This site poses a mixed chemical problem: a binder must cover aromatic and aliphatic side chains while accommodating charges of both signs, spread over helices and loops. The target is alpha-N-acetylneuraminyl-2,3-beta-galactosyl-1,3-N-acetylgalactosaminide 6-alpha-sialyltransferase, and the binder is a nanobody. All structures and outcomes here are computed predictions, not measurements.

Target sequence: FTHFSPTCPVSLSVFQPLQLDCNRCAIVSNSGQMVGQKVGNEIDQSSCIWRMNNAPTKGYEEDVGRMTMIRVVSHTSVPLLLKNPDYFFKEANTTIYVIWGPFRNMRKDGNGIVYNMLKKTVDIYPNAQIYVTTEKRMSYCDGVFKKETGKDRVQSGSYLSTGWFTFILAMDACYGIHVYGMINDTYCKTEGYRKVPYHYYEQGRDECDEYFLHEHAPYGGHRFITEKKVFAKWAKKHRIIFTHPNWTVS

Starting nanobody: EVQLVESGGGVVQPGGSLRLSCAASGFDFSIYAMSWVRQAPGKGPEWVSYIDWLGDDTRYADSVKGRFTISRDNSKNTLYLQMNSLRPEDTALYYCAKPRYQDRPGSFDLSSQGTLVTVSS

This is the structural model for those sequences.
Amino acid sequence: FTHFSPTCPVSLSVFQPLQLDCNRCAIVSNSGQMVGQKVGNEIDQSSCIWRMNNAPTKGYEEDVGRMTMIRVVSHTSVPLLLKNPDYFFKEANTTIYVIWGPFRNMRKDGNGIVYNMLKKTVDIYPNAQIYVTTEKRMSYCDGVFKKETGKDRVQSGSYLSTGWFTFILAMDACYGIHVYGMINDTYCKTEGYRKVPYHYYEQGRDECDEYFLHEHAPYGGHRFITEKKVFAKWAKKHRIIFTHPNWTVS
Amino acid sequence: EVQLVESGGGVVQPGGSLRLSCAASGFDFSIYAMSWVRQAPGKGPEWVSYIDWLGDDTRYADSVKGRFTISRDNSKNTLYLQMNSLRPEDTALYYCAKPRYQDRPGSFDLSSQGTLVTVSS
Repeated sequence: FTHFSPTCPVSLSVFQPLQLDCNRCAIVSNSGQMVGQKVGNEIDQSSCIWRMNNAPTKGYEEDVGRMTMIRVVSHTSVPLLLKNPDYFFKEANTTIYVIWGPFRNMRKDGNGIVYNMLKKTVDIYPNAQIYVTTEKRMSYCDGVFKKETGKDRVQSGSYLSTGWFTFILAMDACYGIHVYGMINDTYCKTEGYRKVPYHYYEQGRDECDEYFLHEHAPYGGHRFITEKKVFAKWAKKHRIIFTHPNWTVS
Repeated sequence: EVQLVESGGGVVQPGGSLRLSCAASGFDFSIYAMSWVRQAPGKGPEWVSYIDWLGDDTRYADSVKGRFTISRDNSKNTLYLQMNSLRPEDTALYYCAKPRYQDRPGSFDLSSQGTLVTVSS
């Protein structure tokens, strides 16, 4: 997966495509499945560590690790990062941020609201490594969803999750992928499944209840269970393993 | 503390119009997607409309498409629902709703008193 990607996100600062060459990647879910797993040191041994949205490491290091190479961020989560910008963008600047969302908000012509927020961020934090999606990348990710599920996500009123974009990007960048804290599509139907919060870093309802609400939302929901079926399908053809919970594809 | 206060309900004849408002406080309104939800007597909640945080992605239940318009004014922390061509079946208690998780607009809690809309001749 070290091949050139024709739809790579582009840096705000230097206008170069994102180029990643990772051997063993860890993708860390935002899910409460991570609570109490104590795999932080194991995660930190990966050559590239991928995190999503505003999920913190501070205060959760024992469970989720302390290092971040890539953080994939939905446009709707950009304001959450900007509420604590020193935490995300100050200091070492080793984290690469990949921002995705509707291209109308990512335009460089002054009318891209999210692009403008990110540009201001780079002006304040000039060493921040921020990449934004392209129109081709967004179309590609929508096309993959349609190909794999037979459903047009725009017509069905659903949003692709940050996990969707993370997996597609990581499969291009990583030789092998170890996913932590992601359930499969049948987990919530298992008798006595472990009840955990939706995010490891905040209190909330049981994760399975939230996935059910989102899967059946009339509008605005993510099709998490549908996406997990596709992730399992890809794991049959790629070097992808899942732990916490541990499950395999056959 | 999160507060959502609806107003603008009332009694109106079929074919009439009303504009609902929702005043928000206790959270950063400008970064949350918002929804309108209604509950008719003896029925469960029904999702009506959705607007994203920037106001440029709006969606409607099939039962209200073409008649209702959702909007927001982030400078005033206010959500609106313009309701035109009202029908007796639109009679309900209307709530504005904030999603439980900022990055998950498809779920929400109802924590307000709502505003009553009665459509009758």

Numbering is sequential along each chain, with no antibody scheme, and residues belong to the binder unless marked as the target's. Each step modifies the current lead, initially the starting nanobody.

## Step 1

Problem: W53 packs against target T76, P79, V114 and M117, while G106 grazes target H214 and the neighboring loop. How does W53T with G106M fare?

Solution: It is predicted to fare worse and is dropped. M106 meets target H214, but T53 only brushes target T76. Losing the large ring plausibly uncovers a hydrophobic patch.

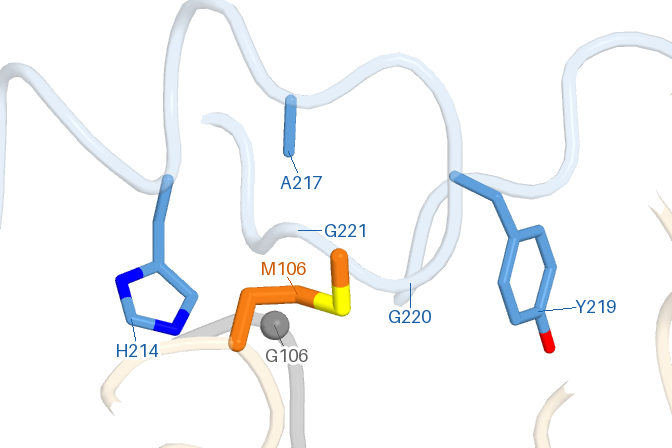
G106M (old side chain gray, new orange) with target H214, A217 and Y219 (blue). Each close-up shows one of several predicted models, with close polar atoms joined by dashes; the text follows the consensus of the predictions, so the two can differ.

## Step 2

Problem: I31 rests on target P79, and S107 hydrogen-bonds to target E210. Say we introduce I31A and S107I. Gain, loss or no real change?

Solution: A large predicted loss, so neither stays. The variant cannot be placed reliably, leaving no contacts to explain the result.

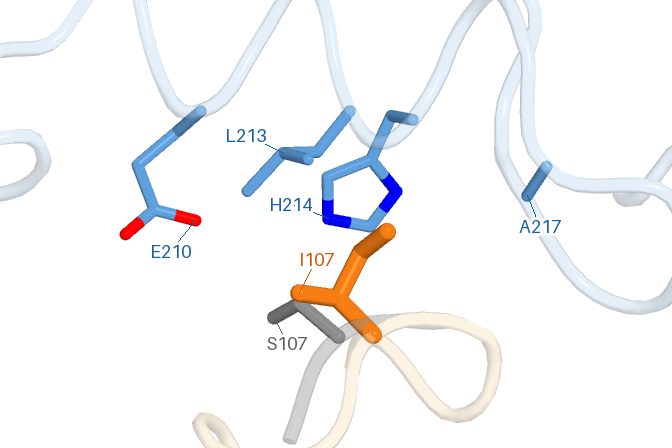
S107I with target E210, L213, H214 and A217.

## Step 3

Problem: I31 touches target P79, and D109 forms a salt bridge with target R205. What is expected of I31Y with D109G?

Solution: Probably diminished binding, so the current lead stands. Y31 still touches target P79, but G109 has no stable partner. The missing charge pair may contribute.

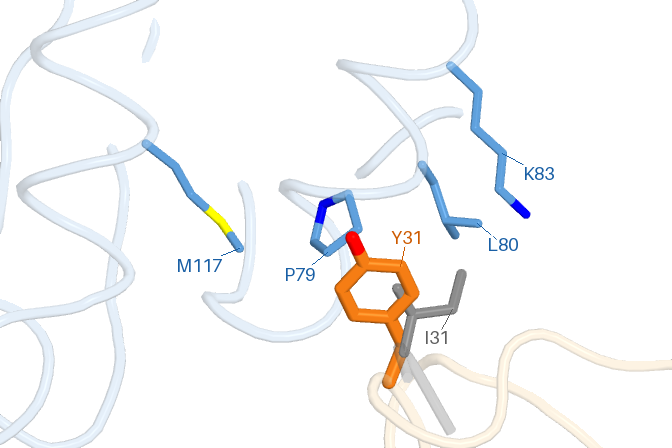
I31Y with target P79, L80 and K83.

## Step 4

Problem: Binder R104 hydrogen-bonds to target Y198 and packs against it and target H214, H222 and F224. G106 makes only glancing contacts. Suppose R104L and G106H are present. Is this a poorer binder?

Solution: No, a far better one is predicted, and it becomes the current lead. L104 sits against target Y198, E210, H214 and F224. H106 covers target L213, H214, A217 and Y219, with hydrogen bonds from its backbone to target H214 and to the backbone of target Y219. Leucine likely suits the aromatic pocket while histidine fills vacant space, though their contributions cannot be separated.

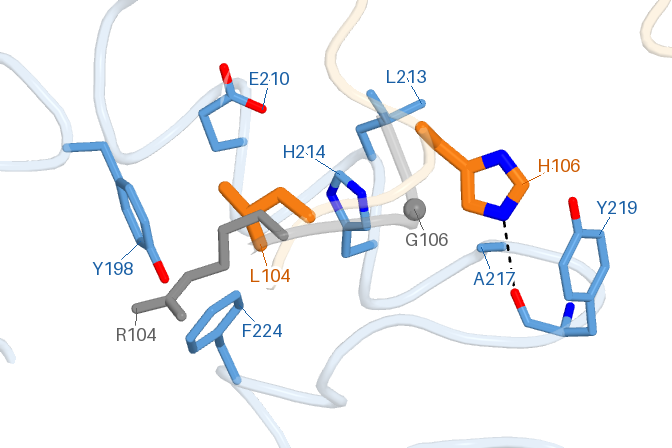
R104L and G106H with target Y198, E210, H214, Y219 and F224.

## Step 5

Problem: D57 hydrogen-bonds to target Y159, and L104 occupies the aromatic pocket. How does D57N with L104V compare with the current lead?

Solution: It fares far worse in prediction and is discarded. N57 keeps the bond, but V104 reaches only target Y198 and H214, and H106 loses target L213 and H214. Valine may be too short, although removing the charge at 57 could also matter.

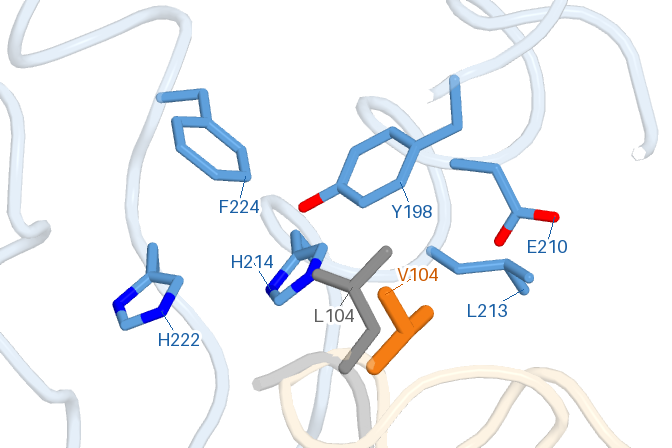
L104V with target Y198, E210, H214 and F224.

## Step 6

Problem: L104 and H106 both contact target H214, and H106 bonds to the backbone of target Y219. Say we make L104V and H106F. Gain, loss or neither?

Solution: A computed loss, so neither is kept. V104 retains aromatic neighbors but loses target E210. F106 lies on target A217, P218 and Y219 without histidine's hydrogen bonds. Either change could loosen the fit.

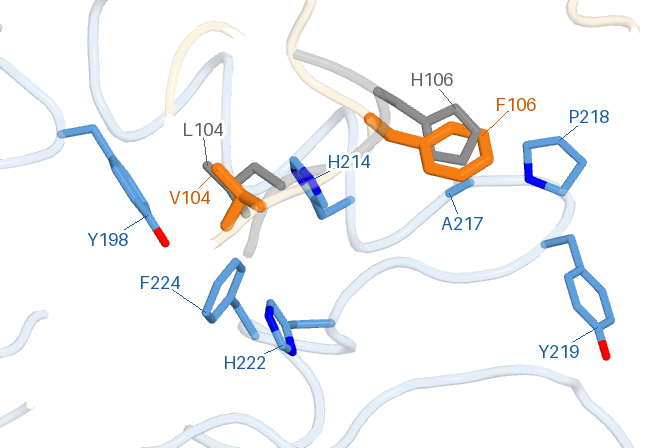
H106F and L104V with target Y198, H214, A217 and Y219.

## Step 7

Problem: S35 scarcely reaches target Y219, and L54 leans on target I113. What outcome is expected from S35G and L54V?

Solution: Probably unchanged binding, and the current lead remains. G35 makes no lasting contact and V54 still meets target I113, so apparently little of value is removed.

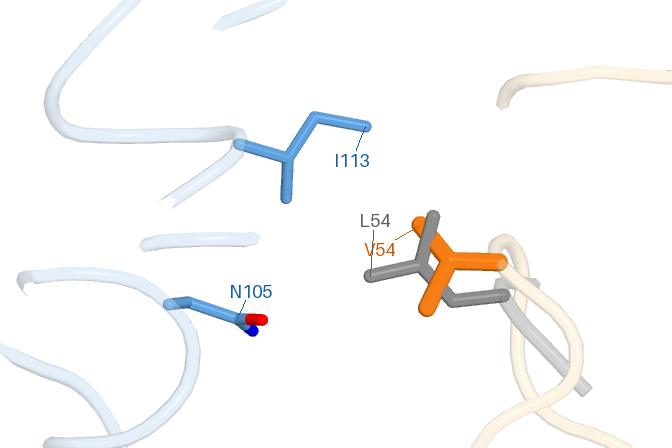
L54V with target N105 and I113.

## Step 8

Problem: W53 covers target T76, P79, V114 and M117, and L54 touches target I113. Suppose W53Y and L54I are present. Does binding suffer?

Solution: No, it is predicted to improve, and both substitutions join the current lead. Y53 keeps target P79 and M117 and hydrogen-bonds to the backbone of target H75, while I54 retains target I113. A ring with an added polar anchor may explain the gain, though neither substitution is tested alone.

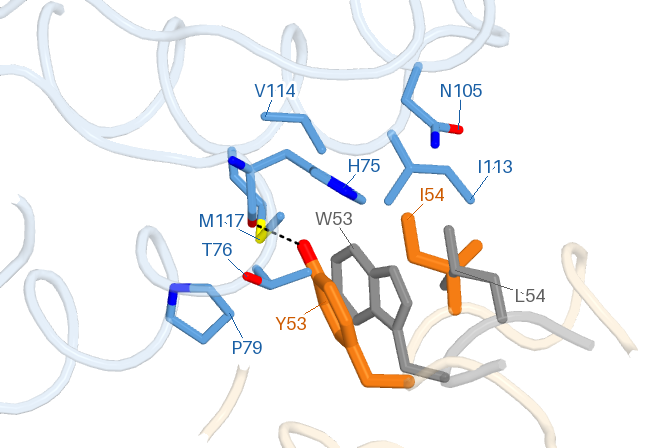
W53Y and L54I with target H75, P79, I113 and M117.

## Step 9

Problem: R59 lies against target Y219, and S107 bonds to target E210. How does R59F with S107K fare?

Solution: Far worse, by prediction, and it is dropped. No dependable binding arrangement emerges. As in step 2, a larger residue at 107 might cause crowding, but there are no contacts to confirm this.

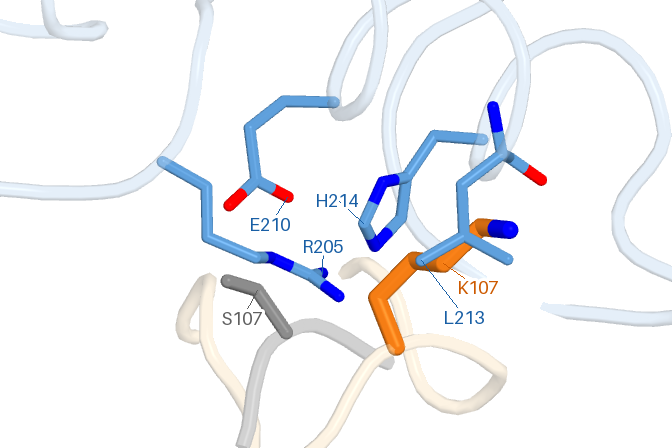
S107K, overlaid on the earlier design's pose, with target E210, L213 and H214.

## Step 10

Problem: I31 touches target P79 and K83, and S107 bonds to target E210. Say we introduce I31L and S107G. Gain, loss or no real change?

Solution: No real change is predicted, so the current lead stays. L31 keeps target P79, while G107 only skims the surface. The serine's hydrogen bond appears dispensable, suggesting that small size matters more.

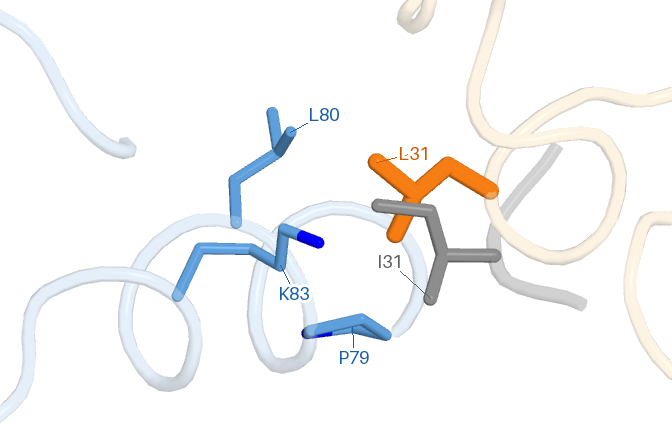
I31L with target P79, L80 and K83.

## Step 11

Problem: D56 forms a salt bridge with target R104, while binder L104 contacts target Y198, E210, H214 and F224. What is expected of D56K with L104D?

Solution: Probably weaker binding, and neither carries forward. K56 trades the bridge for packing against target I113. D104 hydrogen-bonds to target H214 but lies near target E210, where like charges presumably repel.

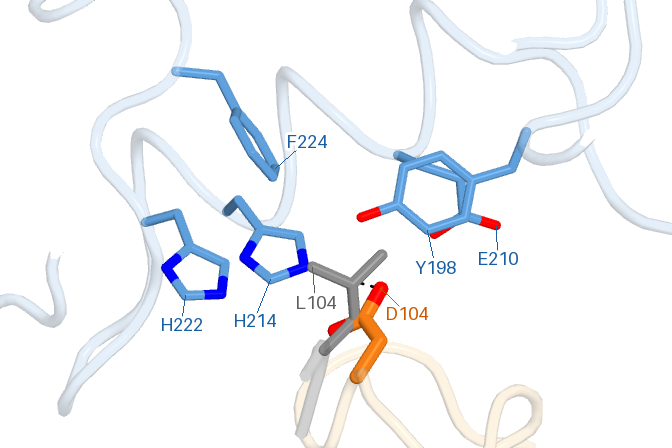
L104D with target Y198, E210 and H214.

## Step 12

Problem: D103 hydrogen-bonds to target Y198 and H222, beside L104 in the aromatic pocket. Suppose D103L and L104Q are present. Is the binder poorer?

Solution: Yes, far poorer as modelled, so it is set aside. L103 touches target T76 instead, and Q104 bonds to target E210 but leaves target Y198 and F224. Withdrawing both residues from these rings is a likely cause.

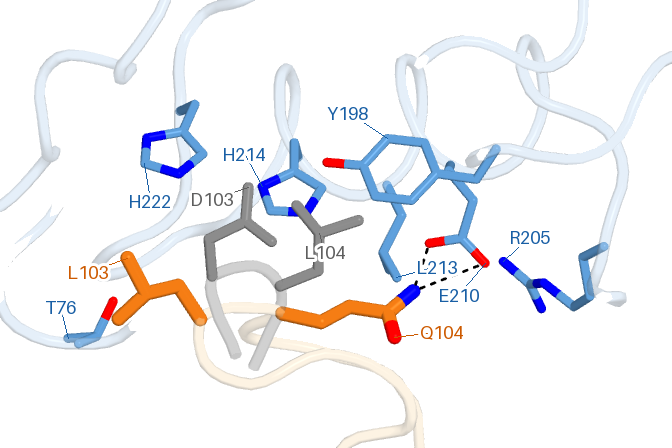
L104Q and D103L with target T76, Y198, E210 and H222.

## Step 13

Problem: L104 fills the pocket, and H106 covers target L213, H214 and A217. How does L104I with H106F fare?

Solution: About equally in prediction, leaving the current lead in place. I104 keeps leucine's partners, and F106 packs against target H214, A217 and G221, preserving the backbone bond to target H214. This suggests that valine is the liability in step 6.

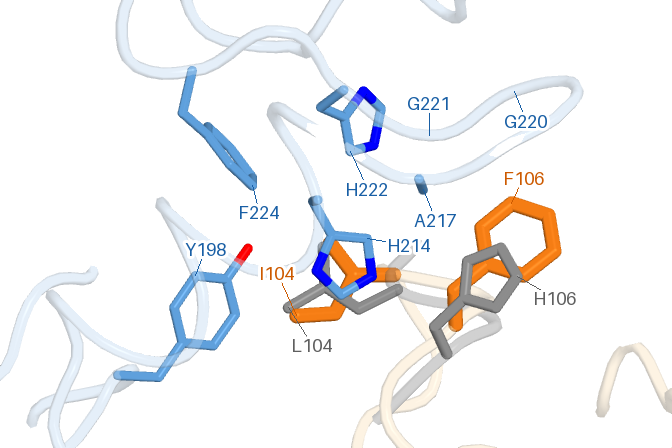
H106F and L104I with target Y198, H214, A217 and F224.

## Step 14

Problem: D56 pairs with target R104, and R59 rests on target Y219. Say we make D56Q and R59V. Gain, loss or neither?

Solution: Predicted binding is about the same, and the pair is not adopted. Q56 makes only faint contacts, and V59 retains target Y219. D57 now forms a salt bridge with target R104, perhaps compensating.

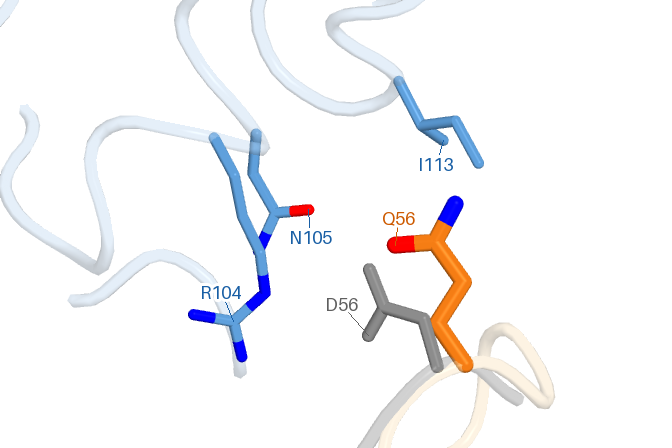
D56Q with target R104, N105 and I113.

## Step 15

Problem: Y50 touches target Y219, and Y101 lies against target Y198, H199 and E202. What is expected of Y50S with Y101R?

Solution: Much weaker binding is expected, and both are dropped. R101 keeps target Y198 and forms a salt bridge with target E202, but S50 loses steady contact and L104 leaves target Y198. The new charge pair apparently cannot replace the lost packing.

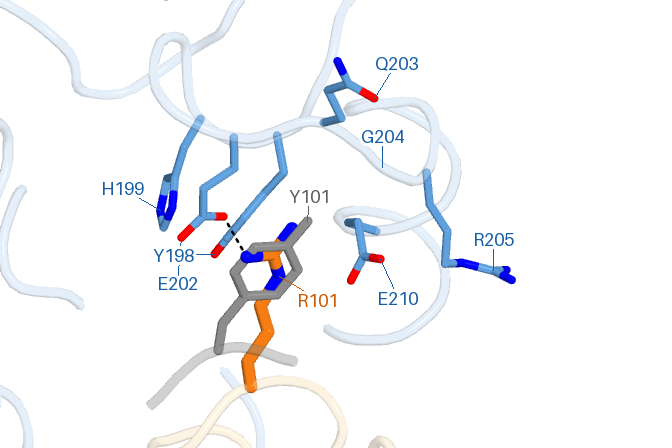
Y101R with target Y198, H199 and E202.

## What this target wants

The best design comes from step 8 and carries W53Y, L54I, R104L and G106H. It is predicted to bind far better than the start, with a confidently modelled interface.

Final sequence: EVQLVESGGGVVQPGGSLRLSCAASGFDFSIYAMSWVRQAPGKGPEWVSYIDYIGDDTRYADSVKGRFTISRDNSKNTLYLQMNSLRPEDTALYYCAKPRYQDLPHSFDLSSQGTLVTVSS

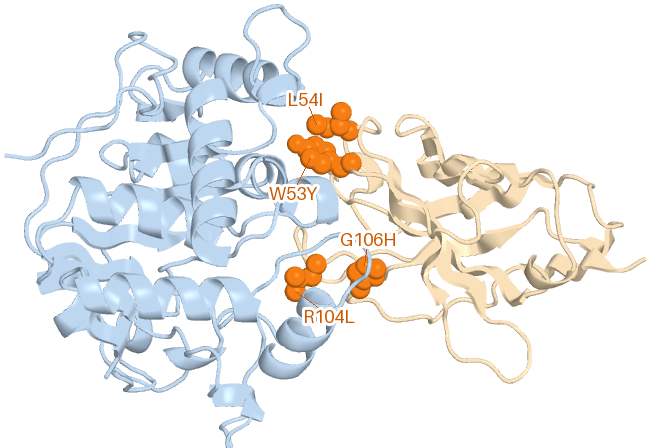
The final complex, with the target pale blue, the binder pale orange and the substituted side chains as orange spheres.

The predictions favor leucine or isoleucine at 104, among target Y198, H214 and F224, and a ring such as histidine or phenylalanine at 106. They also favor tyrosine at 53 over target P79 and M117, with an aliphatic residue at 54 against target I113. Y50, Y101 and D103 appear worth keeping for their contacts with target rings, whereas 31, 56 and 59 tolerate some change.

They disfavor valine or polar and charged residues at 104, a small residue at 53, and bulk at 107. Because every step pairs substitutions, these preferences for single positions remain inferences.